Editing a minibinder against a Caulobacter IclR-type protein

The target is a Caulobacter protein containing an IclR-type helix-turn-helix domain, and the sequence used here may be just one domain of it.

Target sequence: MSAEEILLSDNSQVEVAARLGGEFFIRGVEIVARAHGNDLLKGIIFTAIAVANSEAVPVLASERERRPVSVMSIAGSIGIPYETTRRYVNLLVDEGLCTRMGRRGVVITEAALMRPAMLAAGLETYTSFNRLVAALRRAQYAGLSST

The site is largely helical and rich in nonpolar side chains. It includes a stretch from V14 to G28, another from L40 to S54 that leads into a loop bearing V59 and L60, a patch around I78, and the region from G122 to L144.

The binder has 66 residues, with two main helices joined by a loop.

Starting design: MKKLTEKELLYKQMYRIGRAILKKFKNFKKNGGRFNPEPMARVVEELISAFEKDREEFLKELEEKR

Here is the predicted structure of the unmutated complex.
């Protein structure tokens, strides 16, 4: 095996991981959107709230233990205009998926986490991740621990 | 120290994936709909490592309950 083949193999592994990772990312976005009536922005905004709420707190913390997040912080974290984000946050609150915690922002509700669509999205996401790992192993991606 | 339950493991993994999706969504928009290969590969490796650790911990707890 020539040095050029080794170097091309290294670049090929980065390209494989990027392609398979990109497919996994797109699949994840689709799963989240489907859980929200095929509304991509709604799904992404809900996910941004859920992730922000779980910063520095237990994963299944109660609503009162979660850290609220402001509309401005959500918009900045995902690069979506403030007005669009505000409209979707209002929609999520009206549907009972989020609740307002005064001036500090919003939190996702326990009811949202218990919805069958949310549980199904979680299982689909986990399955999609396992497919990614299996595809990387079939491609002999060296970044995986084989032990 | 509290051990992970099956439900807690599922939600922990969902939040890790969600965090990764949000990070890539923002960068994807800024880069004109393109993924940068090296940062994407790094995110994939970090997710796999974190999930393997979570899975090992969960499986140990199942064995201890038998």
């Amino acid at each position: 095996m020539s040095a050029e083949e080794i170097l091309l193999s290294d670049n090929s592994q980065v390209e494989v991981a990027a392609r398979l990772g990109g497919e996994f990312f797109i699949r994840g976005v689709e799963i989240v959107a489907r859980a929200h009536g095929n509304d991509l922005l709604k799904g992404i905004i809900f996910t941004a709230i859920a992730v922000a709420n779980s910063e520095a707190v237990p994963v299944l913390a109660s609503e009162r233990e979660r850290r609220p997040v402001s509309v401005m912080s959500i918009a900045g974290s995902i690069g979506i205009p403030y007005e669009t984000t505000r409209r979707y946050v209002n929609l999520l609150v009206d549907e009972g998926l989020c609740t307002r915690m005064g001036r500090r922002g919003v939190v996702i509700t326990e009811a949202a986490l218990m919805r069958p669509a949310m549980l199904a999205a979680g299982l689909e996401t986990y399955t999609s991740f396992n497919r990614l790992v299996a595809a990387l192993r079939r491609a002999q991606y060296a970044g995986l621990s084989s032990t | 120290m509290k051990k992970l339950t099956e439900k807690e493991l599922l939600y922990k993994q969902m939040y890790r994936i969600g965090r990764a999706i949000l990070k890539k969504f923002k960068n994807f928009k800024k880069n004109g709909g393109r993924f940068n290969p090296e940062p994407m590969a790094r995110v994939v490796e970090e997710l796999i490592s974190a999930f393997e650790k979570d899975r090992e911990e969960f499986l140990k707890e199942l064995e201890e309950k038998r």

Every structure and outcome here is computed by a model, and none has been measured. Each mutant is built on the working design, the best so far, and compared with it. The model cannot place the starting design on the target with confidence, so its residues begin with no known partners.

The first mutant is P37F/E38W, which puts two aromatics in place of a proline and a glutamate early in the binder's second helix. Its predicted affinity for the target is maintained. The pose stays uncertain, so adding greasy surface here does not seem enough to anchor the binder. Neither edit is kept.

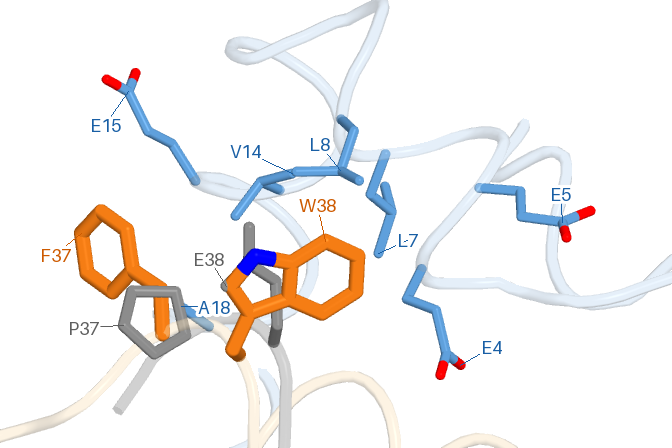
P37F/E38W near the target's V14, E15 and A18, with old side chains in gray, new ones in orange and target residues in blue. These views use one predicted model apiece and draw its polar contacts as dashes; only those that persist from model to model count as bonds in the text.

M40Y/L47V changes two nonpolar residues of the second helix, neither with an assigned contact. With these edits, the modelled complex is weaker. No reliable pose emerges. Tyrosine is bulkier than methionine and valine is a poorer helix former than leucine, so either could be responsible.

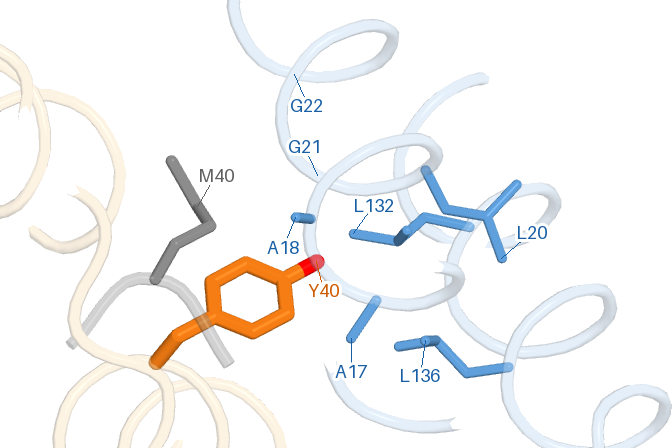
M40Y with the target's A17, A18, G21 and G22.

E38P/E52D replaces two glutamates of unknown role in the same helix. The model expects binding to fall, and the binder remains unplaced. Aspartate keeps the charge but has less reach and suits a helix less well, while proline constrains the backbone. I cannot separate the two effects.

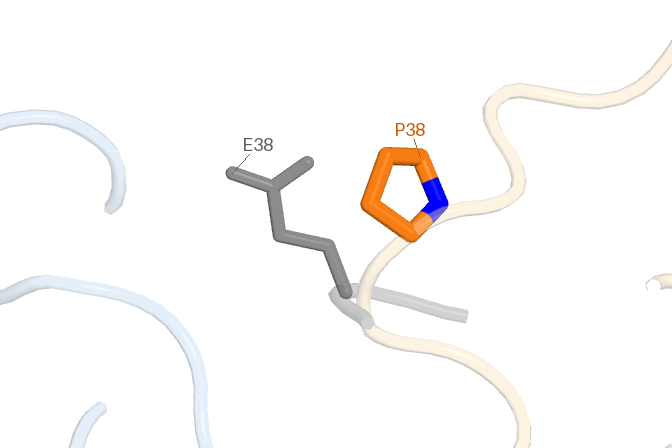
E38P, with the old binder laid onto the new pose and no target residue close enough to draw.

K29E/L47P reverses a charge late in the first helix and puts proline in the middle of the second, again with no contacts to go on. The calculations indicate that it disfavors complex formation. Docking is still unresolved. A mid-helix proline removes a backbone hydrogen bond, which makes it a natural suspect, though the charge reversal may contribute.

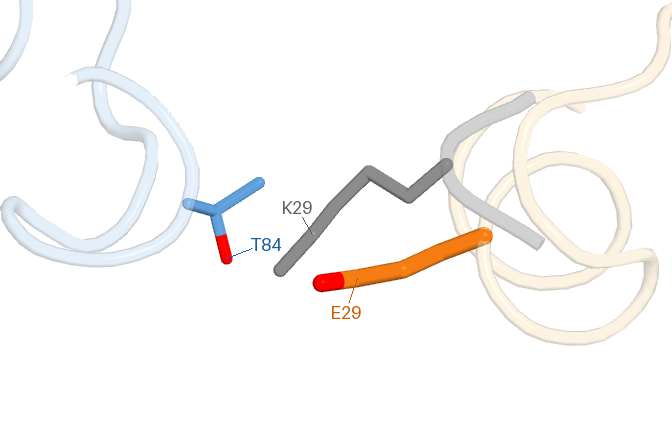
K29E near the target's T84, with the old binder laid onto the new pose.

L22I/V44A alters one aliphatic residue in each helix, both without established partners. Predicted affinity decreases, and the model settles on no arrangement. Isoleucine branches closer to the backbone than leucine, and alanine is smaller than valine, so poorer packing is plausible at either position.

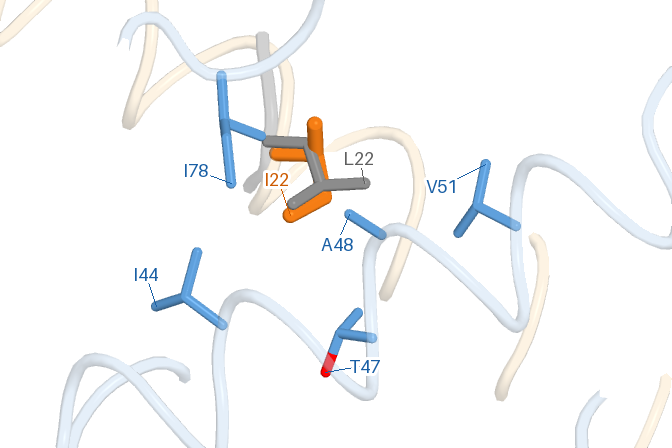
L22I with the target's I44, T47, A48, V51 and I78.

K24Y/L47I exchanges a first-helix lysine for an aromatic and a second-helix leucine for its isomer. Neither old residue has a defined contact. The modelled complex is about as tight as before, and its geometry is still in doubt. Isoleucine preserves the size of leucine, which may be why this pair is tolerated. The starting design remains the working design.

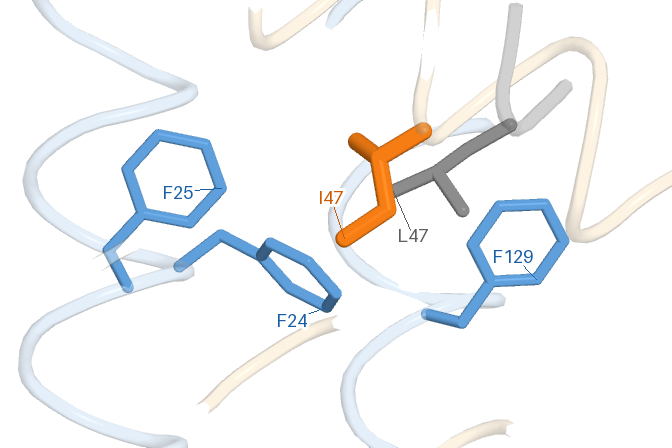
L47I with the target's F24, F25 and F129.

I21D/F35Y puts a charge in the first helix and adds a hydroxyl to the loop phenylalanine, at positions with no known partners. The model expects binding to fall and offers no trustworthy complex. Aspartate would be costly if the isoleucine is normally buried, but that is an inference from chemistry alone.

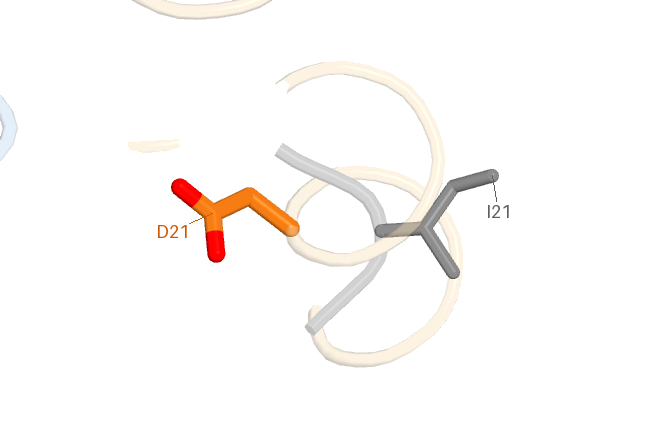
I21D, with the old binder laid onto the new pose and no target residue near enough to show.

M40Y/F51W enlarges two second-helix side chains whose contacts are undetermined. By the calculations, it disfavors association, and the pose is again unreliable. Both mutants carrying M40Y have now lost ground, which suggests little room for a ring there, although each has a second edit.

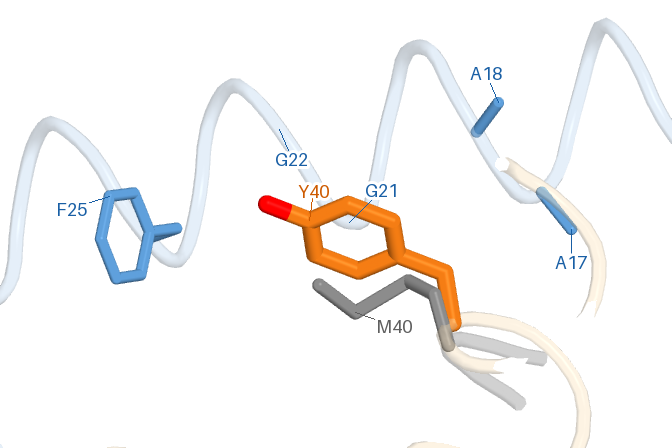
M40Y beside the target's A17, A18, G21, G22 and F25.

K26L/L47A makes a first-helix lysine nonpolar and trims the second-helix leucine to a methyl group. Neither has a known role in binding. The mutant's computed affinity decreases, with no clear docking. At binder position 47, valine, proline and alanine all appear in weaker mutants while isoleucine does not, consistent with a need for a full-sized aliphatic side chain.

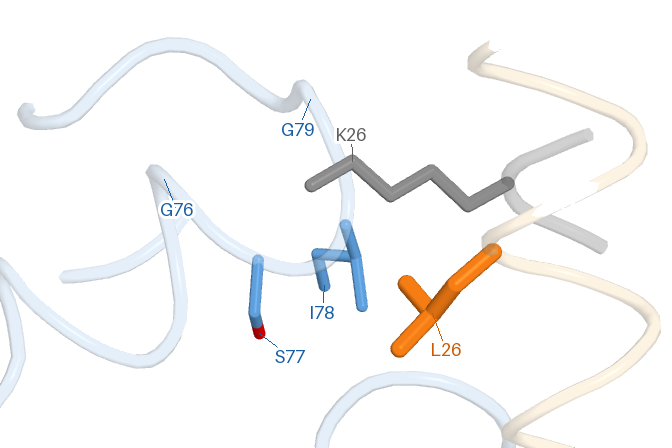
K26L with the target's G76, S77, I78 and G79.

F35L/M40V puts smaller aliphatic residues in the loop and the second helix, where contacts remain unassigned. The predicted complex is essentially no different, and no better defined. Both positions seem able to give up some volume while staying nonpolar. These edits are set aside too.

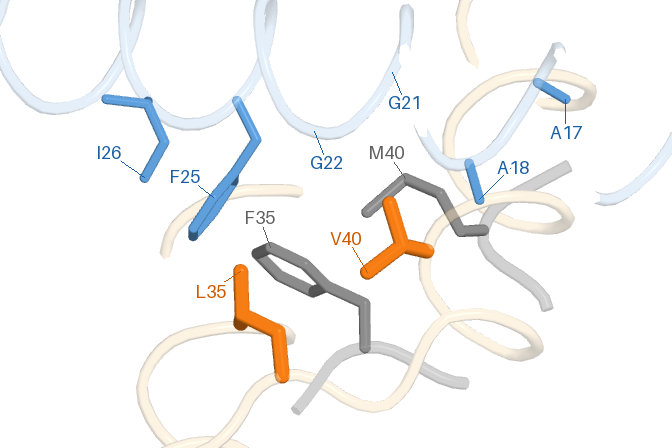
F35L/M40V with the target's A17, A18, G21, G22, F25 and I26.

F35S/I48V makes the loop residue small and polar and takes a carbon from a second-helix isoleucine. I have no partners for either original. The model expects binding to fall, and placement stays ambiguous. Both edits remove nonpolar surface, which could cost packing within the binder or against the target.

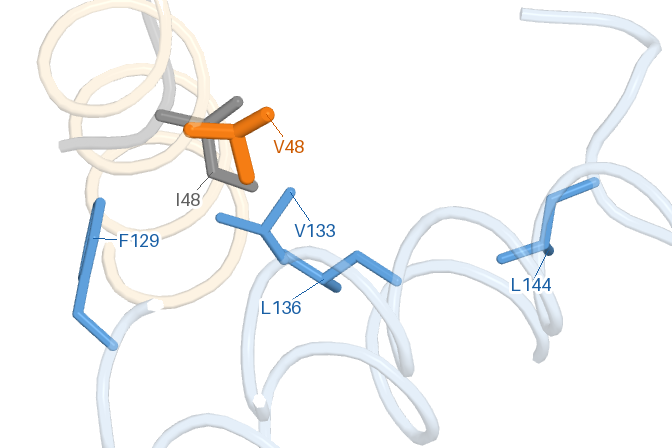
I48V with the target's F129, V133, L136 and L144.

F25V/F35H replaces two binder phenylalanines, one in the first helix and one in the loop, both without defined contacts. The calculations indicate that it disfavors complex formation. Without a credible pose, I can only note that position 25 loses its ring and position 35 becomes more polar.

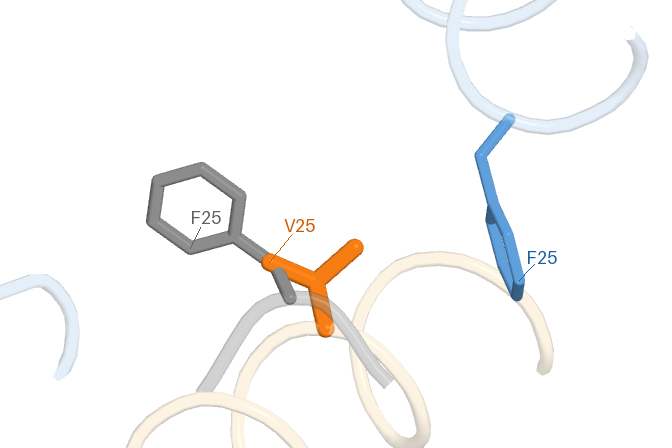
The binder's F25V near the target's F25, with the old binder laid onto the new pose.

E52I/R55Y swaps two charged residues late in the second helix, partners unknown, for an aliphatic and an aromatic. Predicted affinity decreases, and the binder finds no definite site. The charges may be useful, since a glutamate and an arginine one turn apart can pair with each other or with a polar surface.

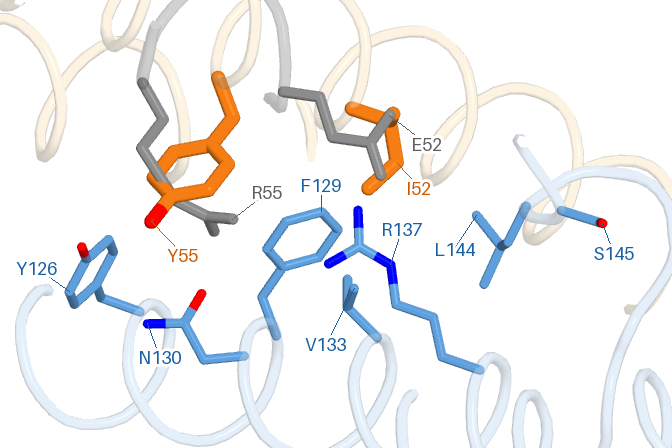
E52I/R55Y with the target's Y126, F129, N130, V133, R137 and L144.

K12L/F35I removes a charge from the first helix and a ring from the loop, neither with an identified contact. With this pair, the modelled complex is weaker. Its structure is too uncertain to explain why, or to say which edit is responsible.

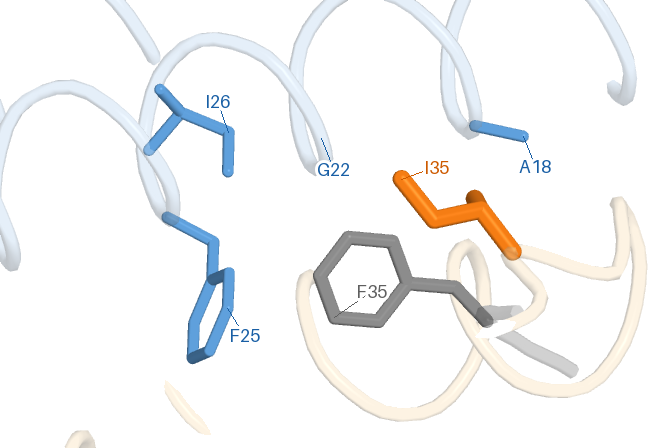
F35I with the target's A18, G22, F25 and I26.

E8D/K12R changes two first-helix residues of unassigned role while preserving both charges. The model expects binding to hold. The pose remains undetermined, and the chemistry may simply be too similar to matter. The working design is still the starting sequence.

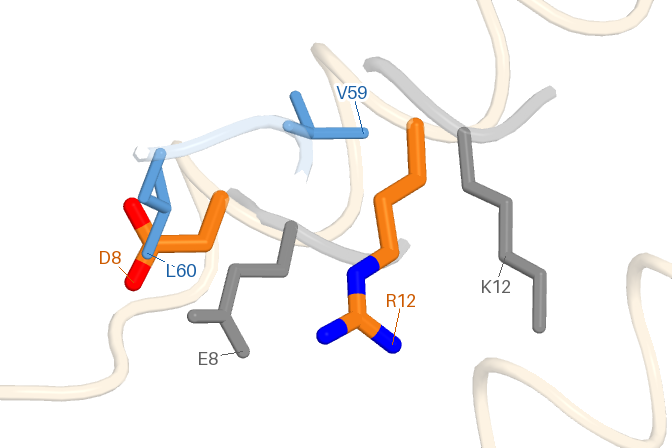
E8D/K12R with the target's V59 and L60.

K24M replaces a first-helix lysine, without a defined partner, by an uncharged side chain of similar length. The calculations indicate that it strongly favors complex formation, and it becomes the working design. The binder now docks convincingly, with M24 against the target's F24 and F25. As a lone edit, it can take the credit. Methionine probably fits against these rings without the cost of burying a charge. Losing the charge may not be sufficient, since K24Y/L47I brought no gain, so the flexible, wholly nonpolar chain may matter too.

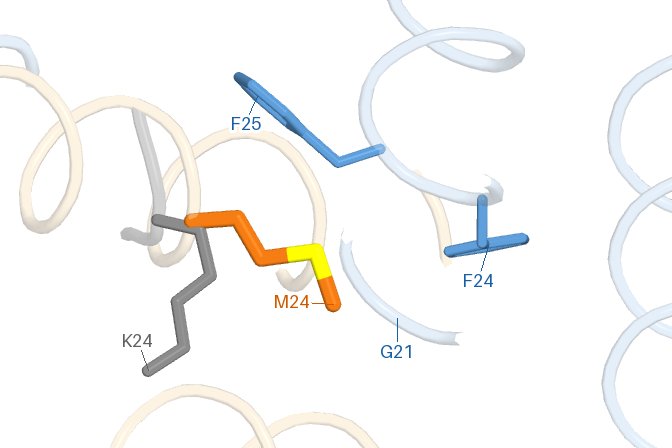
K24M with the target's G21, F24 and F25.

F51H changes a second-helix residue that lies against the target's Y126 and F129. The mutant's predicted affinity is maintained. Histidine keeps F129 but loses Y126, while the binder's M14, M40 and V44 pick up the target's T125, G22 and A17, respectively. Those gains may offset the loss, and the phenyl ring appears dispensable. The edit is not carried forward.

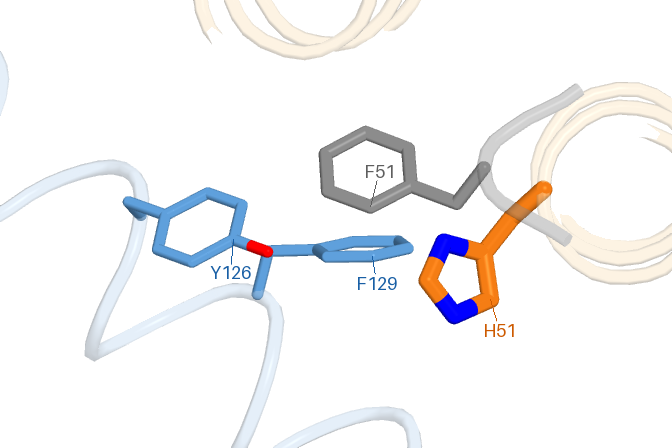
F51H with the target's Y126 and F129.

L10Y/Y11Q alters neighbors in the first helix, where L10 touches the target's L123 and Y11 touches its L60. With these edits, the modelled complex is tighter, and both join the working design. Y10 rests against the target's Y126, while Q11 has no persistent partner. The binder's M14 gains the target's T125 and Y126, and its Y15 forms a hydrogen bond to the target's E55. In exchange, the binder's Y15, I17 and I21 lose the target's A50, T125 and F25, respectively. I read this as the helix settling into a better fit, perhaps helped by aromatic packing at Y10, but neither edit is tested alone.

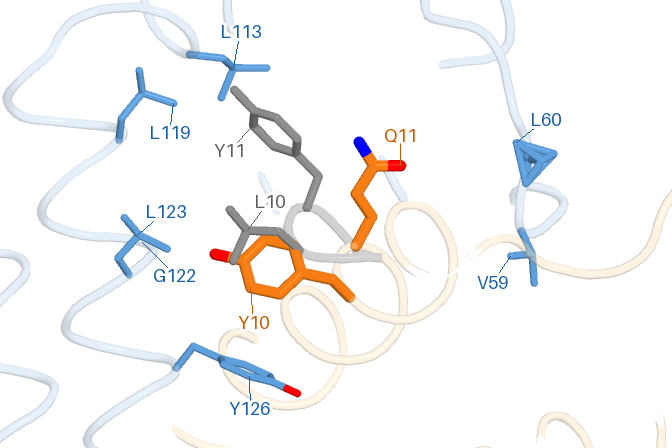
L10Y/Y11Q with the target's V59, L60, G122, L123 and Y126.

F35I/F51V shrinks two binder phenylalanines, the loop one touching the target's G22 and the second-helix one touching its F129. The model expects binding to rise, and both edits are kept. Each smaller residue retains that partner. The binder's M40 gains the target's F25, and its R55 forms a hydrogen bond to the target's N130. Hydrogen bonds from the binder's Q13 to the target's Y126, and from its K29 to the backbone of the target's G79, are lost. Less bulk may let the second helix sit more snugly. F35I also appeared in the weaker K12L/F35I mutant, and F51H alone was neutral, so I would credit only this pair in this background.

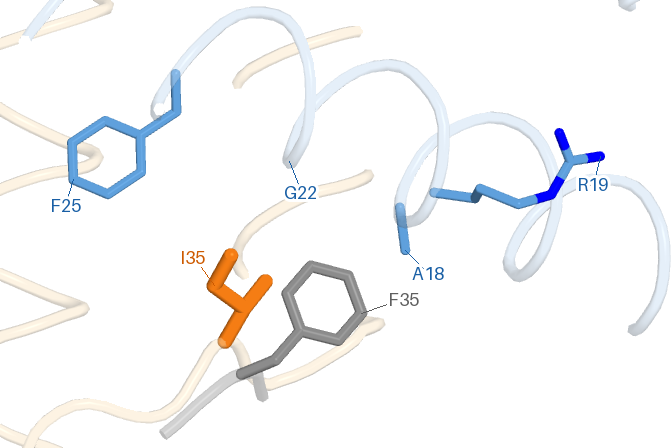
F35I with the target's A18, R19, G22 and F25.

The best design overall is therefore L10Y/Y11Q/K24M/F35I/F51V. It is predicted to bind far better than the start, and the model is confident of its interface.

Final design: MKKLTEKELYQKQMYRIGRAILKMFKNFKKNGGRINPEPMARVVEELISAVEKDREEFLKELEEKR

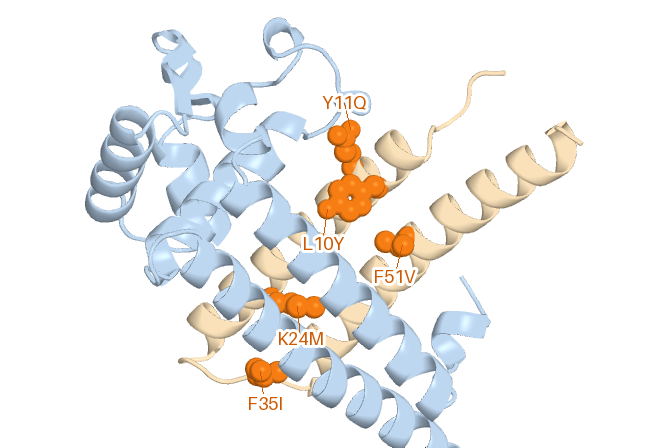
The final complex, with the target in pale blue, the binder in pale orange and the side chains that differ from the start as orange spheres.

The predictions favor a broad nonpolar face built from both binder helices. At its center, the binder's I21, M24, F25 and F28 cover the target's F24 and F25, and methionine at 24 is the best-supported choice. The binder's F25 also reaches the target's L40, I44, I78 and I80, while its L22 meets the target's T47, A48 and V51. Aliphatic residues at binder positions 35, 40, 41 and 44 suit the target's surface from V14 to G22, where glycines and alanines allow a close approach. The target's F129 gathers the binder's I17, L47, I48 and V51, with a compact residue sufficient at 51.

Around this core, the model favors side chains that can also make polar contacts. In the final structure, the binder's Y10 lies against the target's L123 and Y126 and hydrogen-bonds to the backbone of G122, with the binder's M14 packed alongside. The binder's Y15, K26 and R55 hydrogen-bond to the target's E55, G76 backbone and N130, respectively, and its E52 forms a salt bridge with the target's R137. Long polar residues at binder positions 7, 8, 11 and 12 lie over the target's V59 and L60, so Q11 does find a partner here.

The predictions argue against leaving lysine at binder position 24. More tentatively, since these edits came in pairs and without reliable poses, they discourage a charge at 21, tyrosine at 40, tryptophan at 51, polar residues at 35, smaller side chains at 25, 44, 47 or 48, a mid-helix proline, and removing the charges at 26, 52 and 55.